Client: The target is the eukaryotic adenylate kinase isoenzyme 6 homolog.

Target sequence: MSTTKRVKPNILITGTPGTGKTSLSEILSNTHDFKHVDISALVKEKELHDGWDDEFQCYILDEDKVCDELEETMNQGGIIVDHHGCEWFPERWFDLVIVLRTDTKILNERLKKRNYNTVKIENNIDCEIYQMILEEAKNSYKHEIVKELQSTTIEDNEHNQQIIGEWINSWNKQ

Starting binder: RRMTYAERRRLRLIFLIARKRGFSPEAFAATLRAFLRKYPSEAAFEQARRYYYALFGNDGFDLADLQ

Structure prediction before any mutation:
């Protein structure tokens, strides 16, 4: 039995921290009446973790609990998920996977404003230089749903809103 | 035990750097040993072995020496 197409699609917006995922996700959600799910906020708010990791300075993500928490929501459709990774989600959740890319000089400037320590900044810059999130997306999702988009400037953000908005609007014409 | 998401990301970054910069088998093995010494687990050992194989194949390297 073929799966029924969701009335509204589900979109993953991913990329290295500082690439503008949350800003783009909020704007698109407001514009198109989608629900924005910020995974980092959800994990903290609902305690979907196994404690704090002092080495990596992050919560130890409980992926199974996150998936259980979101399953019904994702089935309804019309969701934009915002997360700095992508490989552990069920592939069936997403109709489009956006990987945001940012010039490393600009990314470095943005990360310094976040009060990250030097090690955390360097690790995230390496993540972007070596295209870790893009490779992760290509290994986790079908090629035809993965879109790499530049997100360095305000003009890039506006262009990305238009590209994704057109894709959303075309969803209903099938 | 399973690797945490942070551990999986770190090991993957190690692999991507080694692939892009063209690490020798010895240099990559040394990097993998350093990771496994810090984050030991059966899952990490298995994934490190897969990354090593992806770059160099089975050329007689004994991954038991990664411990």
């Amino acid at each position: 039995m073929s799966t029924t197409k969701r009335v509204k699609p589900n979109i993953l917006i991913t990329g290295t921290p500082g690439t503008g995922k949350t800003s783009l996700s909020e704007i698109l959600s407001n514009t198109h009446d989608f629900k924005h799910v910020d995974i980092s906020a959800l994990v903290k708010e609902k305690e979907l973790h196994d404690g704090w990791d002092d080495e990596f300075q992050c919560y130890i993500l409980d992926e199974d609990k996150v998936c259980d928490e979101l399953e019904e929501t994702m089935n309804q459709g019309g969701i934009i998920v915002d997360h700095h990774g992508c490989e552990w989600f069920p592939e069936r959740w997403f109709d489009l996977v956006i990987v945001l890319r940012t010039d490393t000089k600009i990314l470095n400037e943005r990360l310094k404003k976040r009060n990250y320590n030097t090690v955390k900044i360097e690790n995230n810059i390496d993540c972007e230089i070596y295209q870790m999130i893009l490779e992760e997306a290509k290994n986790s999702y079908k090629h035809e749903i993965v879109k790499e988009l530049q997100s360095t400037t305000i003009e890039d953000n506006e262009h990305n809103q238009q590209i994704i908005g057109e894709w959303i609007n075309s969803w209903n014409k099938q | 035990r399973r690797m945490t998401y942070a551990e999986r990301r770190r090991l993957r970054l190690i692999f991507l750097i080694a692939r892009k910069r063209g690490f020798s088998p010895e240099a990559f093995a040394a990097t993998l040993r350093a990771f496994l010494r810090k984050y030991p687990s059966e899952a990490a050992f298995e994934q490190a072995r897969r990354y090593y194989y992806a770059l160099f194949g089975n050329d007689g390297f004994d991954l038991a020496d990664l411990q």

Consultant: Every structure and effect here comes from a prediction of how well the proteins fit together, not from measurement.

Client: The first step changes binder tyrosine 5 to threonine and isoleucine 17 to asparagine. What happens?

Consultant: A large predicted loss, so the starting design remains our reference. In the binder's first helix, Tyr5 rests against target Trp88 and Ile17 against target Tyr130. The variant has no reliable placement. Small polar side chains may cover those aromatic rings poorly, but neither substitution can be blamed alone.

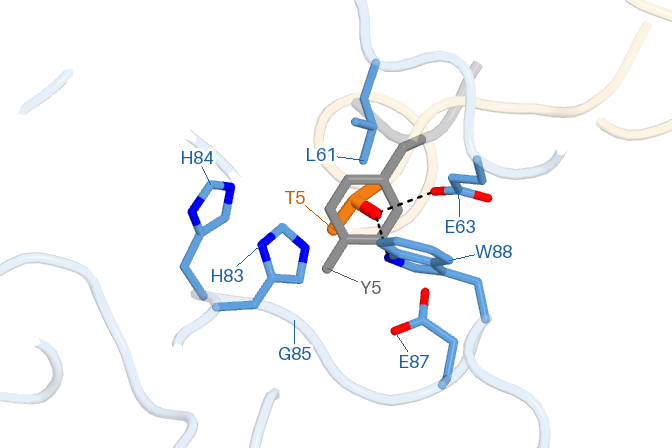
Tyrosine 5 to threonine near target Glu87 and Trp88, with the old side chain gray, the new one orange and target residues blue. These views use one predicted model apiece and draw its polar contacts as dashes; a bond that most other predictions lack is treated as absent in the text.

Client: What about arginine 12 to lysine with lysine 38 to tyrosine?

Consultant: The prediction is about level, and the reference stays. Binder Lys12 keeps the contact with target Met132 and adds a salt bridge to Glu136. In the second helix, Tyr38 gives up lysine's bridge to target Glu55, while binder Leu13 loses target Met132. These changes may offset each other.

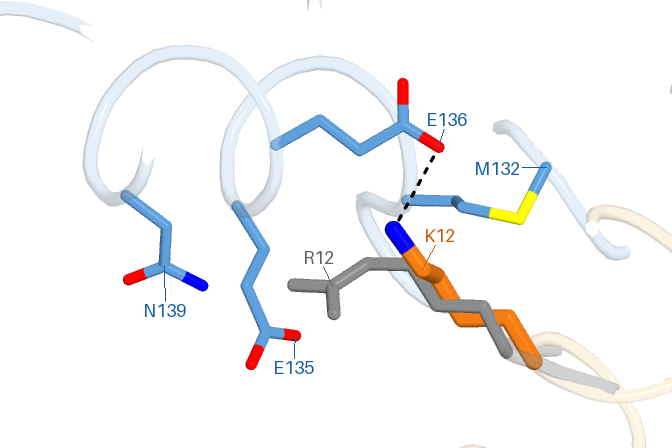
Arginine 12 to lysine beside target Met132 and Glu136.

Client: And arginine 8 to glutamine with arginine 10 to isoleucine?

Consultant: The calculation strongly disfavors the pair. In the reference's first helix, Arg8 forms salt bridges with target Glu63 and Glu87, and Arg10 lies against target Phe56. The variant cannot be placed with confidence, possibly because those glutamates lose their positive partner.

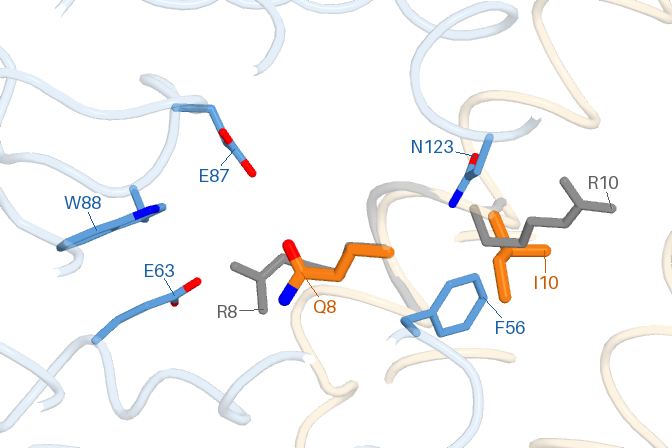
Arginine 8 to glutamine and arginine 10 to isoleucine, with target Phe56, Glu63 and Glu87.

Client: How does tyrosine 5 to leucine fare?

Consultant: It gives a predicted gain and becomes the reference. Where tyrosine leans on target Trp88, leucine only grazes Leu61, Glu63, His83, Glu87 and Trp88. Meanwhile binder Arg9 settles against target His84, hydrogen bonds to its backbone and forms a salt bridge with Glu136. The smaller hydrophobic side chain may let the helix seat better.

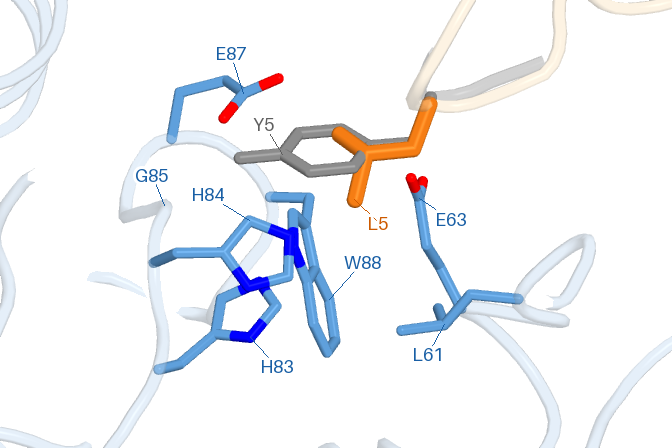
Tyrosine 5 to leucine among target Leu61, His83, His84 and Trp88.

Client: What does alanine 6 to glycine do?

Consultant: It is disfavored by the calculation. Binder Ala6 sits against target Phe56, which glycine hardly reaches. The missing methyl group probably costs packing, and glycine may also loosen the helix.

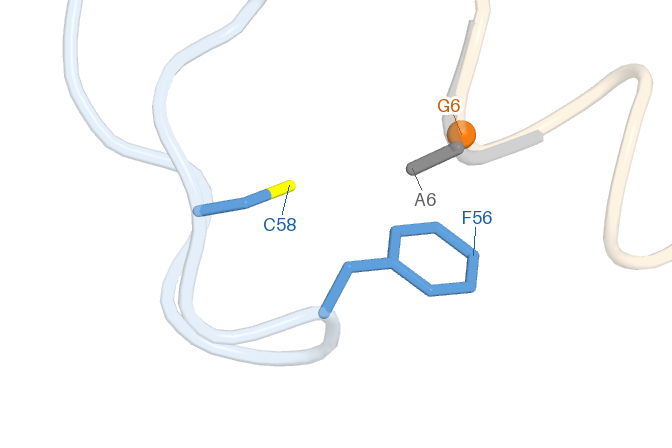
Alanine 6 to glycine near target Phe56 and Cys58.

Client: Suppose we change arginine 2 to lysine and leucine 5 to histidine?

Consultant: The predicted loss is large. In the binder's opening loop, Lys2 preserves the salt bridge to target Asp64. His5 trades leucine's light contacts for packing against target Leu61, and binder Arg9 loses its bridge to target Glu136. A polar ring may suit this spot poorly, though its effect is not isolated.

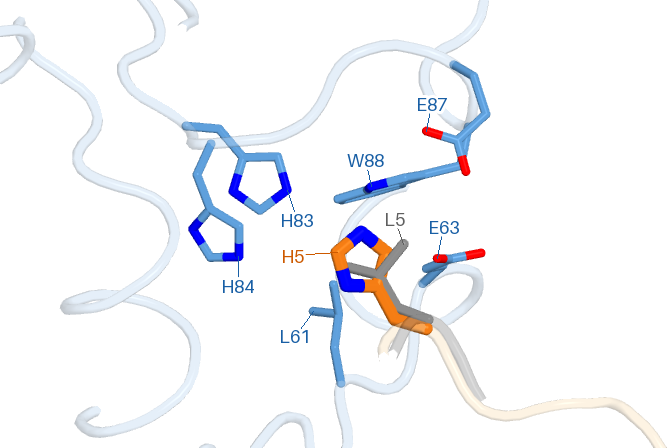
Leucine 5 to histidine near target Leu61 and Trp88.

Client: How about arginine 10 to glutamine with tyrosine 39 to histidine?

Consultant: This step is favored by the calculation, and both substitutions enter the reference. Binder Gln10 still lies against target Phe56 and adds a hydrogen bond to Asn123. His39, in a binder loop, keeps tyrosine's hydrogen bond to target Glu55 and its contact with Phe56, but no longer packs against Glu55. The new hydrogen bond may help, although the credit belongs to the pair. Binder Arg9 again loses its bridge to target Glu136, so that bridge seems dispensable.

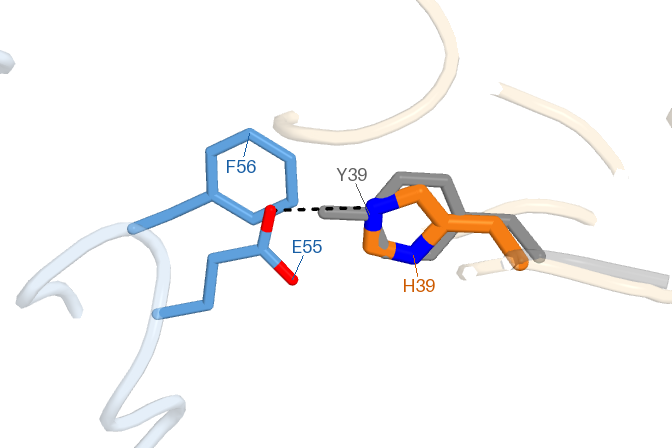
Tyrosine 39 to histidine beside target Glu55 and Phe56.

Client: What follows from arginine 8 to lysine and leucine 13 to isoleucine?

Consultant: A large predicted loss, with no dependable arrangement of the complex. In the reference, Arg8 bridges target Glu63 and Glu87, and Leu13 lies against target Asp126 and Tyr130. Charge and hydrophobicity are preserved, so shape may matter: lysine lacks arginine's broad hydrogen-bonding tip, and isoleucine branches closer to the backbone.

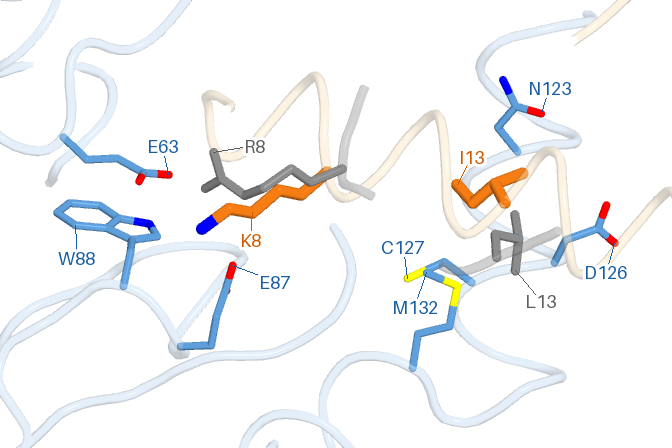
Leucine 13 to isoleucine and arginine 8 to lysine, with target Glu63, Glu87 and Asp126.

Client: And arginine 8 to glutamine with isoleucine 17 to methionine?

Consultant: It is heavily disfavored by the calculation, and the binder's position becomes uncertain. Methionine could plausibly replace isoleucine against target Tyr130, whereas neutral glutamine cannot form salt bridges with target Glu63 and Glu87. That points toward binder position 8 without proving it.

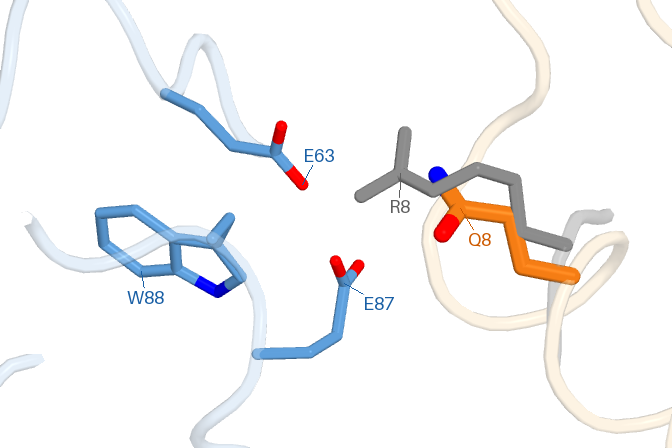
Arginine 8 to glutamine near target Glu63, Glu87 and Trp88.

Client: What about phenylalanine 15 to arginine?

Consultant: That is a predicted loss. Binder Phe15, in the first helix, has no lasting target contact, while arginine forms a salt bridge with target Glu135. Binder Arg12 and Leu13 also gain packing against target Glu136 and Met132, respectively. These added contacts do not explain the loss.

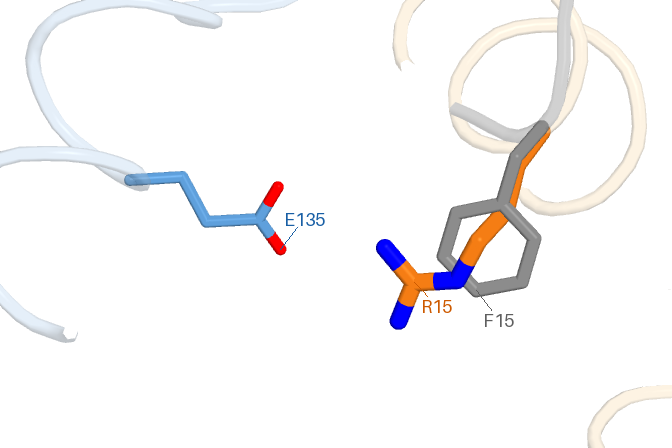
Phenylalanine 15 to arginine beside target Glu135.

Client: How does arginine 8 to leucine with leucine 16 to arginine come out?

Consultant: The calculation disfavors it sharply and finds no trustworthy placement. The step removes the charge facing target Glu63 and Glu87, and introduces one where binder Leu16 meets the target's hydrophobic Met132. Either mismatch could be responsible.

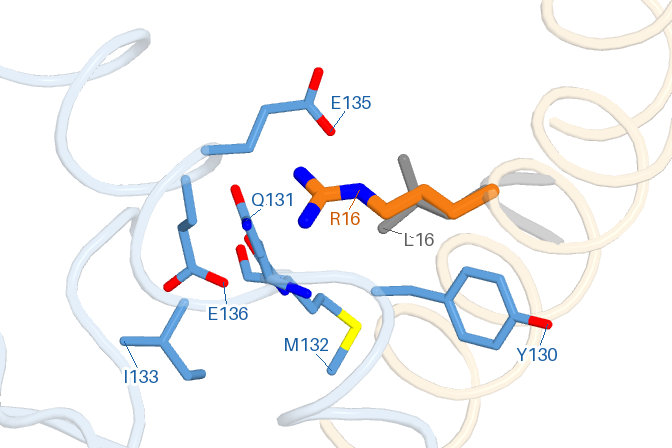
Leucine 16 to arginine, laid onto the earlier design's pose, near target Tyr130, Met132 and Glu135.

Client: And arginine 8 to methionine with arginine 21 to leucine?

Consultant: Again the predicted loss is large, and the modelled complex is unreliable. Binder Arg21 only brushes target Tyr130 in the reference, while methionine at position 8 offers length but no charge for the target's glutamates. Each of these Arg8 replacements accompanies a large loss, which suggests arginine matters, although it never changes alone.

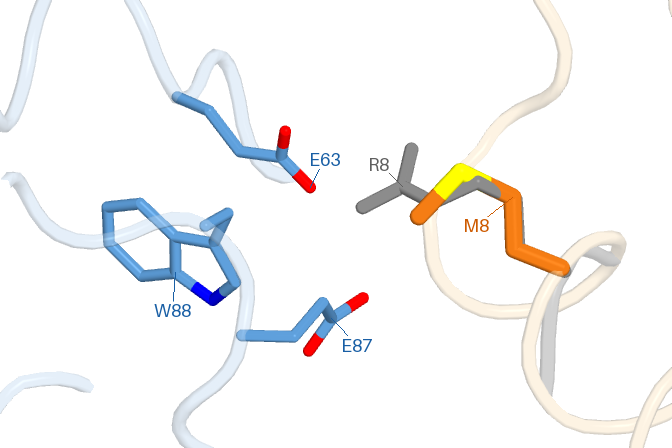
Arginine 8 to methionine, laid onto the earlier design's pose, near target Glu63 and Glu87.

Client: What happens with isoleucine 17 to arginine and lysine 20 to histidine?

Consultant: The pair brings a predicted gain and becomes the reference. Binder Arg17 keeps isoleucine's contact with target Tyr130, hydrogen bonds to Asn123, and both packs and forms a salt bridge with Asp126. His20 rests on target Tyr130 as lysine does. Binder Leu13 shifts from target Tyr130 to Asn123, binder Leu16 picks up Tyr130, and binder Arg21 gains a bridge to Asp126. Arginine seems suited to this mixed aromatic and acidic patch, though histidine may contribute too.

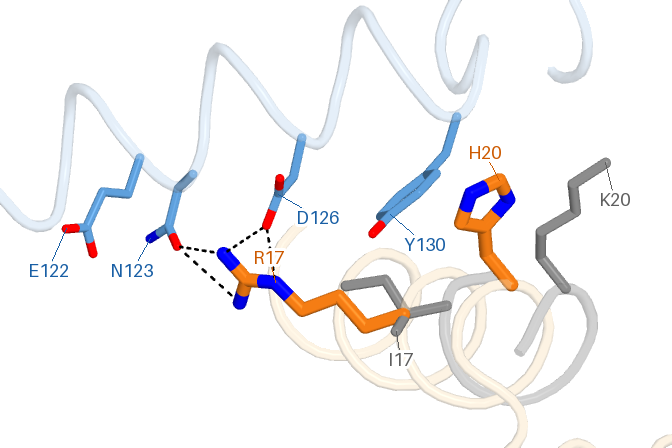
Isoleucine 17 to arginine and lysine 20 to histidine, with target Asn123, Asp126 and Tyr130.

Client: From there, what about arginine 17 to glutamine and histidine 20 to phenylalanine?

Consultant: The calculation disfavors that step. Binder Gln17 hydrogen bonds to target Asp126 but lacks arginine's salt bridge, packing and link to Asn123. Phe20 maintains the contact with target Tyr130, so the shorter, neutral residue at position 17 is the likelier cause.

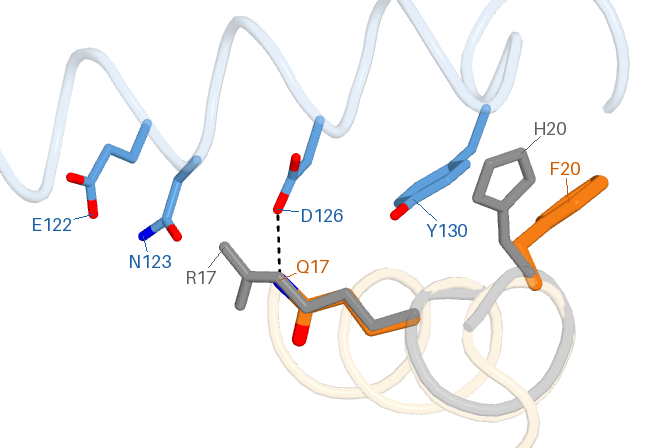
Arginine 17 to glutamine and histidine 20 to phenylalanine, with target Asn123, Asp126 and Tyr130.

Client: How does lysine 38 to arginine compare?

Consultant: It is essentially neutral in the prediction, so lysine stays. Either side chain forms a salt bridge with target Glu55, suggesting that they are interchangeable here.

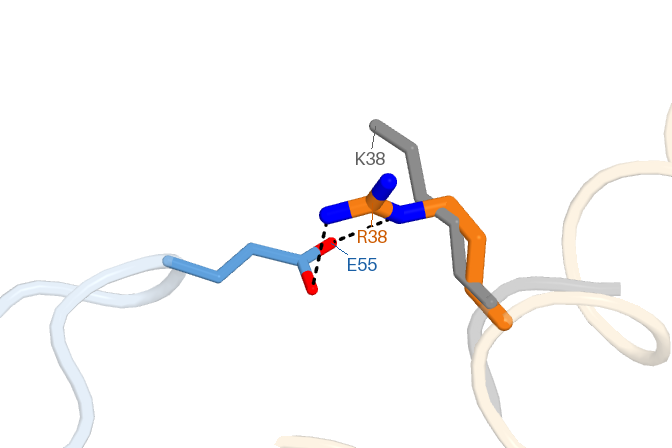
Lysine 38 to arginine beside target Glu55.

Client: And threonine 31 to leucine with phenylalanine 45 to tyrosine?

Consultant: The calculation shows no real preference, and the reference stands. These positions, in the binder's second and third helices, make no persistent target contact before or after. Binder Leu13 gains contact with target Met132, without evident benefit.

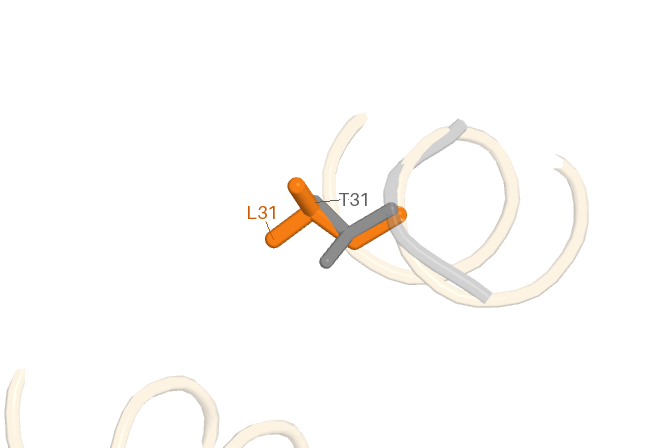
Threonine 31 to leucine, with no target residue close enough to draw.

Client: What does leucine 63 to alanine do?

Consultant: The prediction hardly moves, and leucine is retained. Neither side chain at this binder loop position steadily engages the target.

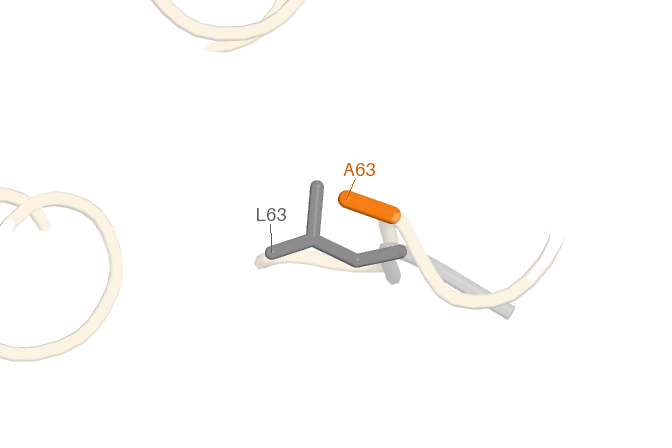
Leucine 63 to alanine, with no target residue nearby.

Client: What about alanine 34 to glutamate and alanine 54 to glutamate?

Consultant: There is no clear predicted gain or loss, so neither is adopted. These sites in the binder's second and third helices lack stable target contacts with either residue, which may be why the added charge is tolerated.

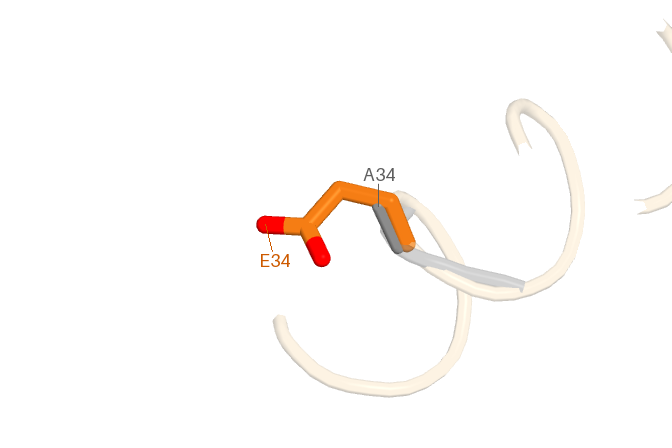
Alanine 34 to glutamate, with no target residue within drawing range.

Client: Which design comes out best overall?

Consultant: The current reference, which the calculation favors strongly over the start and models with a confident interface. It carries tyrosine 5 to leucine, arginine 10 to glutamine, isoleucine 17 to arginine, lysine 20 to histidine and tyrosine 39 to histidine.

Final binder: RRMTLAERRQLRLIFLRARHRGFSPEAFAATLRAFLRKHPSEAAFEQARRYYYALFGNDGFDLADLQ

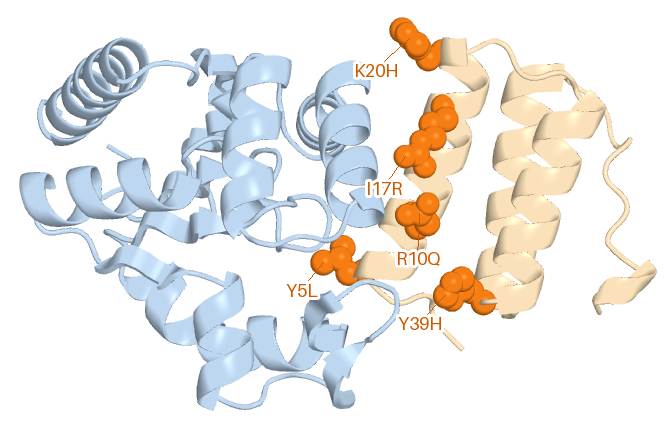
The whole final complex, with the target pale blue, the binder pale orange and side chains that differ from the start as orange spheres.

Client: So what does this target want from a binder?

Consultant: The predictions favor a first helix that presents arginines to the target's acidic patches: Arg8 to Glu63 and Glu87, Arg17 and Arg21 to Asp126, and Arg12 and Arg19 to Glu135. Binder Arg9 reaches the backbone of target His84. Between these charges, they favor nonpolar packing, with binder Leu5 by target Trp88, Ala6 on Phe56, Leu13 against Asn123 and Asp126, and Leu16 on Tyr130 and Met132.

The favored binder also uses polar side chains that can pack: Gln10 meets target Phe56 and Asn123, His20 meets Tyr130, and His39 meets Glu55 and Phe56. Positive residues at binder positions 2 and 38 pair with target Asp64 and Glu55.

The predictions argue against glycine at binder position 6 and arginine at 15. On the evidence of paired substitutions, they also discourage threonine or histidine at 5, glutamine at 17 and, most consistently, replacing Arg8, even with lysine. The substitutions tried away from the interface offer no clear predicted benefit.